Student: The target is Host attachment protein, from Rickettsiales.

Target sequence: MTYKLVLVIDSKFAKIYEAEGLRLKNLISEYKADELGISHKKQSLRTGFKKLAGGSSHFFDPHTETKDIERDDFSKKISDIIKSMLKEKSFSEIILIASPKVLNLMRKYISKISNIAVKEIAKDLINSNDEQIEKVAFS

Starting binder: SFSRMLSKKDLKKLLKLYRKYVKDAPKDEKKAAKAFERKIRRKYGKSGKMSEKQIRQLLLHVKIFFVLFPDDPEEMYKFFVRQFKKKL

All structures and outcomes here are computed predictions, with no binding measured.

What happens to affinity when Q57N+E75R is introduced into the binder?

Tutor: Predicted affinity rises sharply. The starting binder has no reliable pose, but this mutant settles into one. N57, on its third helix, hydrogen-bonds to the backbone of target I28, and R75, on its fourth, to the backbone of target D34 and E35. Arginine plausibly suits that acidic patch better than glutamate, though the mutations share the credit. This becomes the running best.

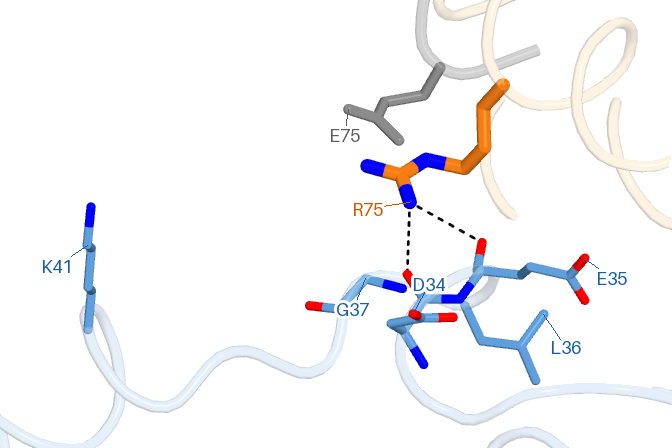
E75R near target D34, E35 and L36, with the old side chain gray, the new one orange and target residues blue. Dashes in these pictures mark polar contacts in a single prediction; a bond that most other predictions lack is treated as absent in the text.

Student: Could L60K cost the binder some of its grip?

Tutor: Yes, the modelled grip loosens greatly. L60, on the third helix, rests against target M85, and with lysine there is no dependable pose. A charged group probably fits poorly against that nonpolar side chain.

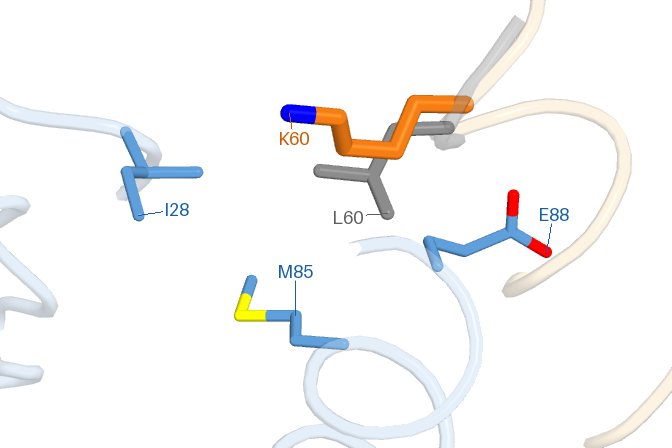
L60K with target I28, M85 and E88.

Student: Is R75M a gain-of-affinity mutation?

Tutor: No, it reduces predicted affinity. Methionine lies against target L36, but cannot make arginine's hydrogen bonds to the target's D34 and E35 backbone. Binder R82 also loses its salt bridge to target E30. Nonpolar contact alone seems a poor trade here.

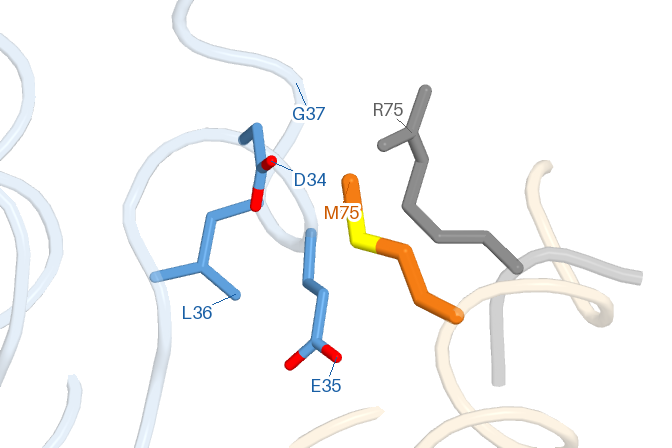
R75M with target D34, E35, L36 and G37.

Student: I'm worried R75E might wreck binding. Should I be?

Tutor: Yes, binding is predicted to worsen severely. Restoring glutamate leaves no convincing pose, probably because it swaps a hydrogen-bond donor for a negative charge beside target D34 and E35. It also shows that N57 is not enough without a suitable residue at binder position 75.

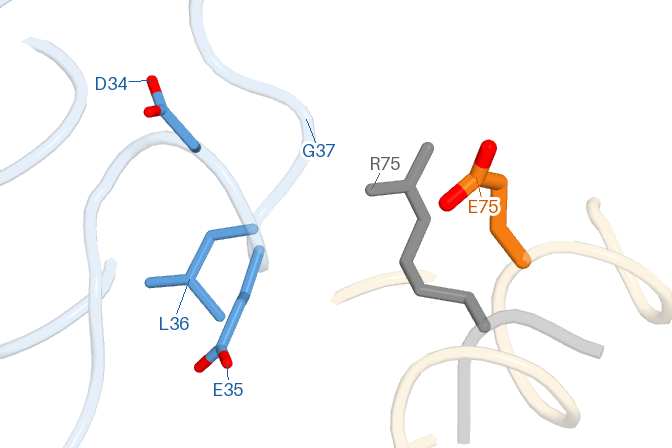
R75E with target D34, E35, L36 and G37.

Student: Is K53E+F79L likely to strengthen binding?

Tutor: No, it is predicted to weaken it. Binder position 53, on the third helix, has no lasting target contact either way. On the fourth helix, F79 touches target Y31, whereas leucine shifts to target E35 and L36. Binder H61 also stops packing against that tyrosine. I can't yet separate the two effects.

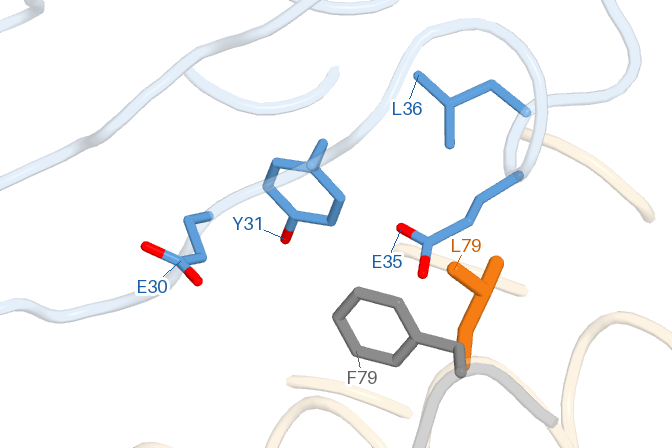
F79L with target E30, Y31, E35 and L36.

Student: Does L68K+M76R retain, exceed or fall short of the binding of the running best?

Tutor: It falls far short in the prediction, with no reliable pose. Neither L68, on the binder's third helix, nor M76, on its fourth, touches the target consistently, so contacts don't explain this. Charging two nonpolar positions might disturb the binder's own packing.

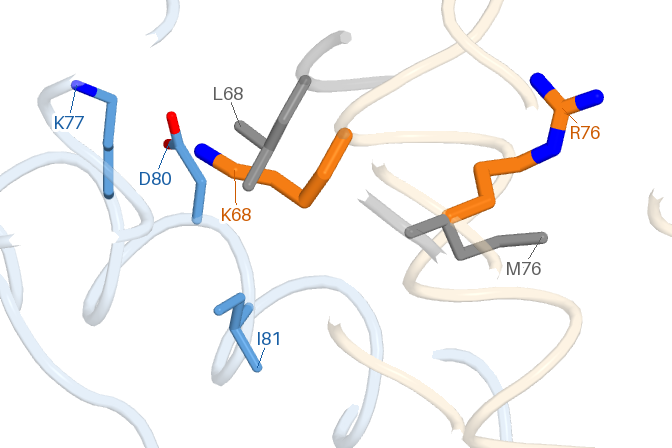
L68K and M76R with target K77, D80 and I81.

Student: What does H61N+F79L do to affinity?

Tutor: Computed affinity rises a great deal. On the third helix, H61 packs against target Y31 and hydrogen-bonds to it, while N61 bonds to the target's I28 backbone instead. L79 touches target Y31 and E35, and binder N57 adds a hydrogen bond to target N26. Short amides seem well matched to this target strand, although neither mutation is isolated. Both join Q57N+E75R in the running best.

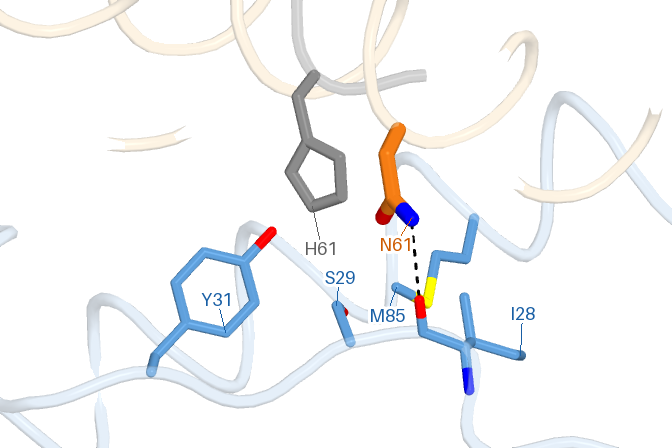
H61N with target I28, S29, Y31 and M85.

Student: Might L15E+N61H loosen the grip?

Tutor: Yes, the predicted grip loosens drastically. Position 15, on the binder's first helix, stays clear of the target. Histidine at 61 leans on target I28 and S29 without asparagine's backbone bond, and binder N57 loses its hold on target N26 and I28. The bulkier ring may be responsible, but L15E could also unsettle the fold.

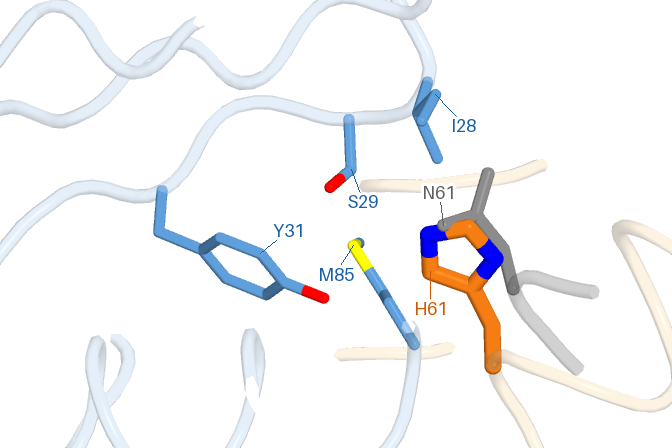
N61H with target I28, S29, Y31 and M85.

Student: Does N61H+R82G gain affinity?

Tutor: No, modelled affinity drops steeply and the pose shifts. H61 returns to target Y31, and binder N57 again loses target N26 and I28. R82, on the fourth helix, lies along target E30, K32 and E35, forming a salt bridge with E35, which glycine only grazes. Either mutation could hurt, though both mutants that restore histidine point toward asparagine at 61.

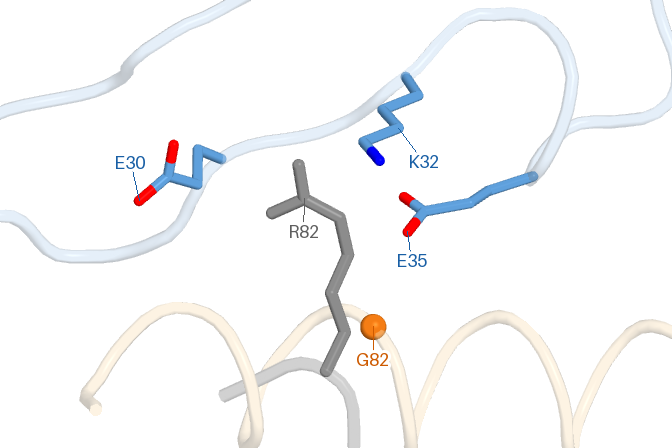
R82G with target E30, K32 and E35.

Student: Should I worry about L68K on its own?

Tutor: Yes, binding is expected to be much worse. In the current pose, L68 sits against target I81. Lysine still reaches I81 and also target D80, but forms no salt bridge. I infer that this spot favors a nonpolar side chain, despite the nearby acid.

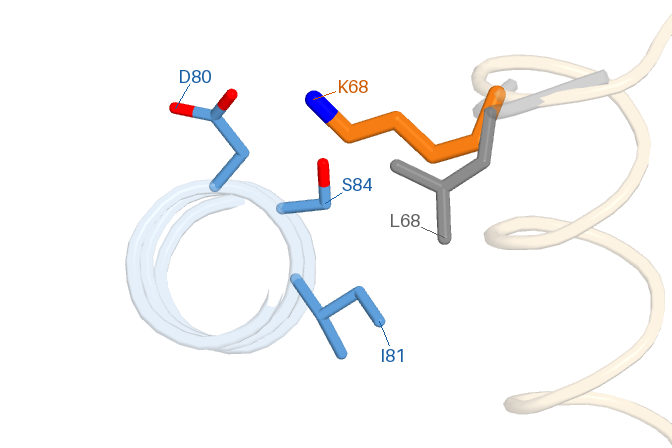
L68K with target D80, I81 and S84.

Student: Would L60I+F69Y make binding stronger?

Tutor: No, the prediction is far weaker binding. L60 now packs against target E88, whereas isoleucine only brushes target M85. F69, in a binder loop, trades its packing on target L36 for tyrosine's hydrogen bond to that residue's backbone. Binder R75 also loses its bond to target E35. Even conservative swaps can apparently spoil the fit, though either could be the cause.

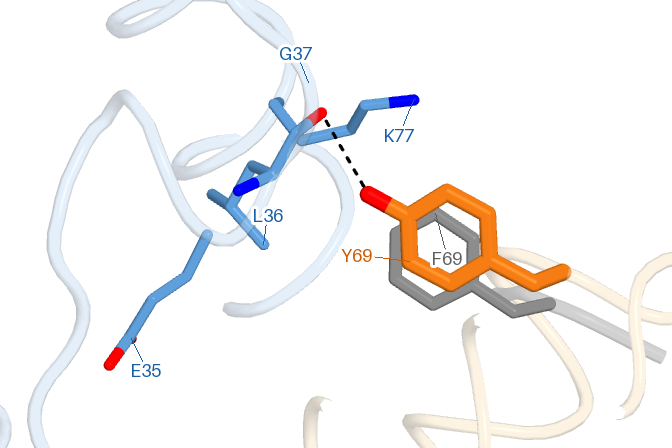
F69Y with target E35, L36, G37 and K77.

Student: How does K53E alone compare with the running best?

Tutor: Its predicted binding falls short. K53 now hydrogen-bonds to the backbone of target K25 and rests against target N26. Glutamate gives those up and sits near target E18, where like charges probably repel. Binder R75 loses its bond to target E35 too.

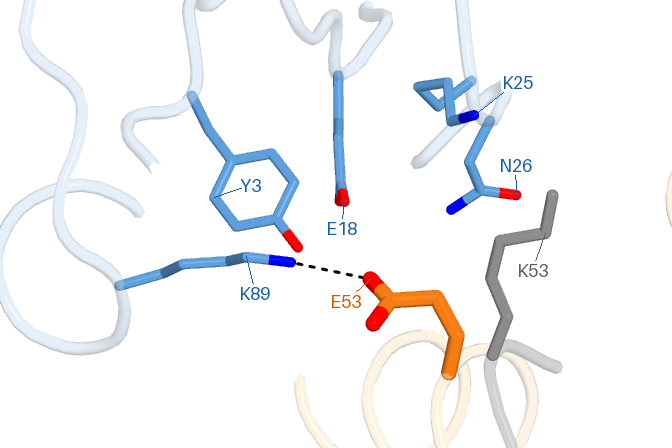
K53E with target E18, K25 and N26.

Student: What happens to affinity with K20E?

Tutor: Predicted affinity rises. Neither residue at this position on the binder's first helix keeps contact with the target. Binder R75 and L79 gain packing against target L36, while L79 leaves target E35. Any benefit is presumably indirect, and the contacts don't show how it arises. K20E is carried into the running best.

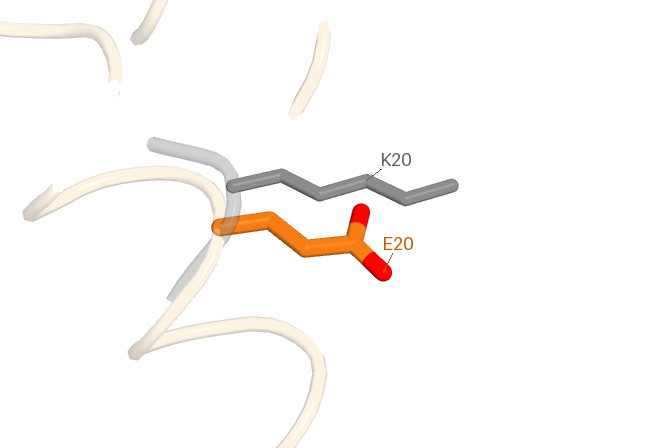
K20E, with no target residue close enough to draw.

Student: Could F2M+F65S cost some grip?

Tutor: Yes, the computed grip loosens. F2, in the binder's opening loop, lies against target K25 and N26, and F65, on the third helix, against target Y31. Neither replacement holds a steady contact. Losing the rings' broad surfaces probably matters, though I can't apportion the loss.

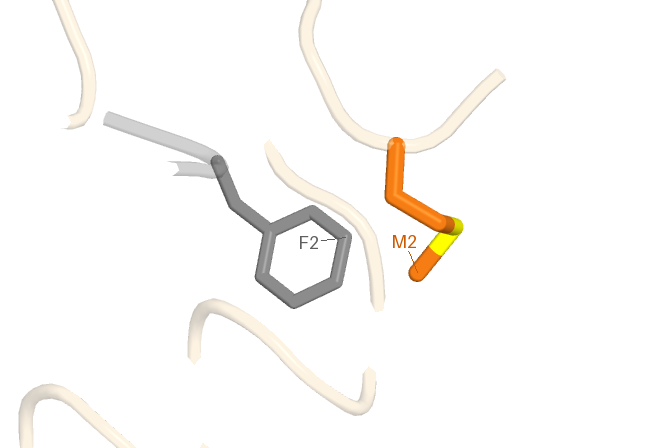
F2M, with the old binder laid onto the new pose and no target residue close enough to draw.

Student: Is K53G a gain in affinity?

Tutor: No, predicted affinity is about unchanged, and K53 stays. Glycine scarcely reaches target N26, which lysine packs against. Binder N57 trades its bonds to target N26 and I28 for one to target E18, while binder L60 and I64 gain packing on target M85 and I81, perhaps compensating. So K53E probably suffers more from adding an acid than from losing lysine.

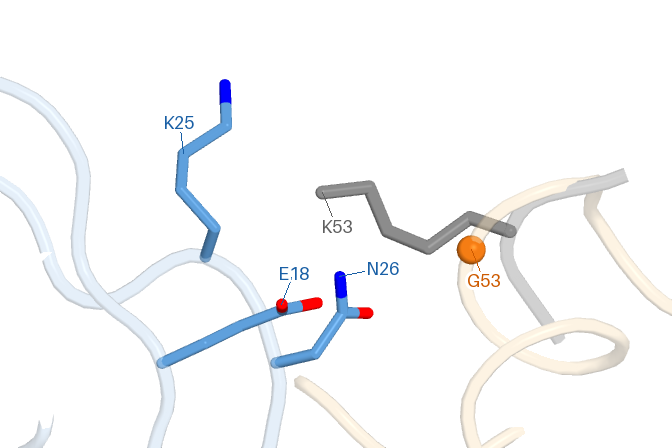
K53G with target E18, K25 and N26.

Student: I'm uneasy about F69M+R75Y. Might it wreck binding?

Tutor: Yes, binding is predicted to worsen greatly, and the pose moves. M69 gives up phenylalanine's contact with target L36 and only skims target S39 and K77. Y75 packs against target E35, L36 and S39, but lacks arginine's bond to the E35 backbone. That fits the earlier preference for arginine, although F69M may contribute.

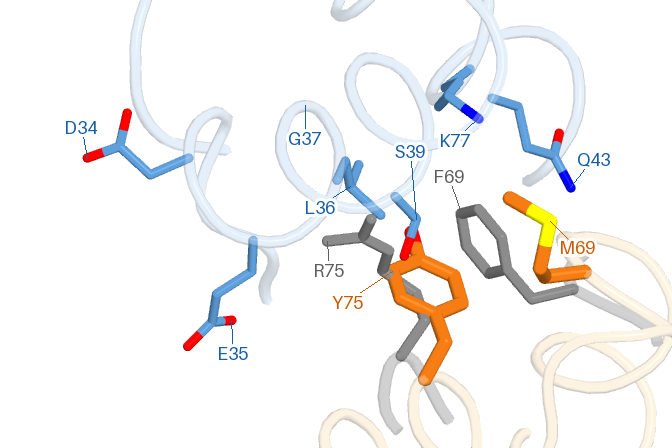
R75Y and F69M with target D34, E35, L36, S39 and K77.

Student: Is F65M likely to strengthen binding?

Tutor: No, it is expected to weaken it. Methionine fails to keep phenylalanine's contact with target Y31, and binder R75 slips off target L36. Since serine loses the tyrosine contact too, this position seems to want an aromatic ring, beyond simply being nonpolar.

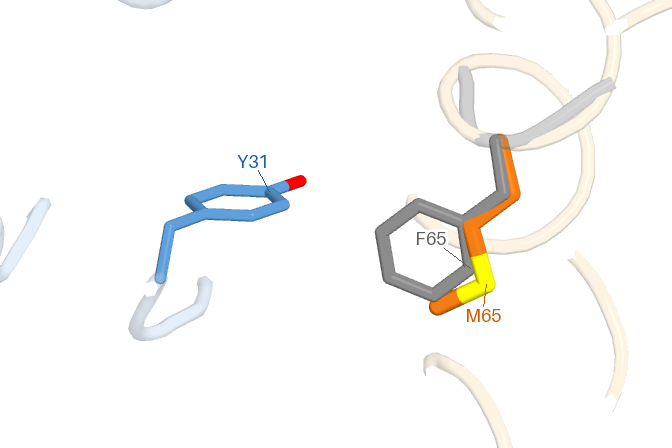
F65M with target Y31.

Student: Which design comes out best overall?

Tutor: The one carrying K20E+Q57N+H61N+E75R+F79L. It is predicted to bind far better than the start, with a confidently modelled interface.

Its sequence: SFSRMLSKKDLKKLLKLYREYVKDAPKDEKKAAKAFERKIRRKYGKSGKMSEKQIRNLLLNVKIFFVLFPDDPERMYKLFVRQFKKKL

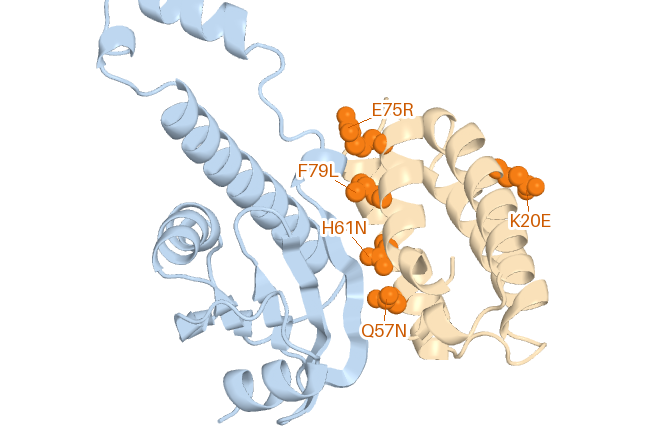
The final complex, with the target pale blue, the binder pale orange and side chains that differ from the start as orange spheres.

Student: So what does this target want from a binder?

Tutor: The predictions favor an interface carried by the binder's third and fourth helices. Along the target strand, they favor short hydrogen-bonding side chains, with N57 and N61 reaching the I28 backbone. At the target's acidic patch they favor arginine: most clearly R75, bonded to the E35 backbone, and probably R82, salt-bridged to E35.

Around these, they favor nonpolar packing. Binder L60, I64 and L68 line the target helix from D80 to E88, while binder F65, F69 and L79 cover target Y31 and L36. The evidence is firmest for L60, F65 and L68, each changed alone.

They argue against acids at binder positions 53 and 75, lysine at 60 or 68, methionine at 65 or 75, and probably histidine at 61. Position 53 tolerates glycine, and glutamate at 20 is predicted to help without touching the target.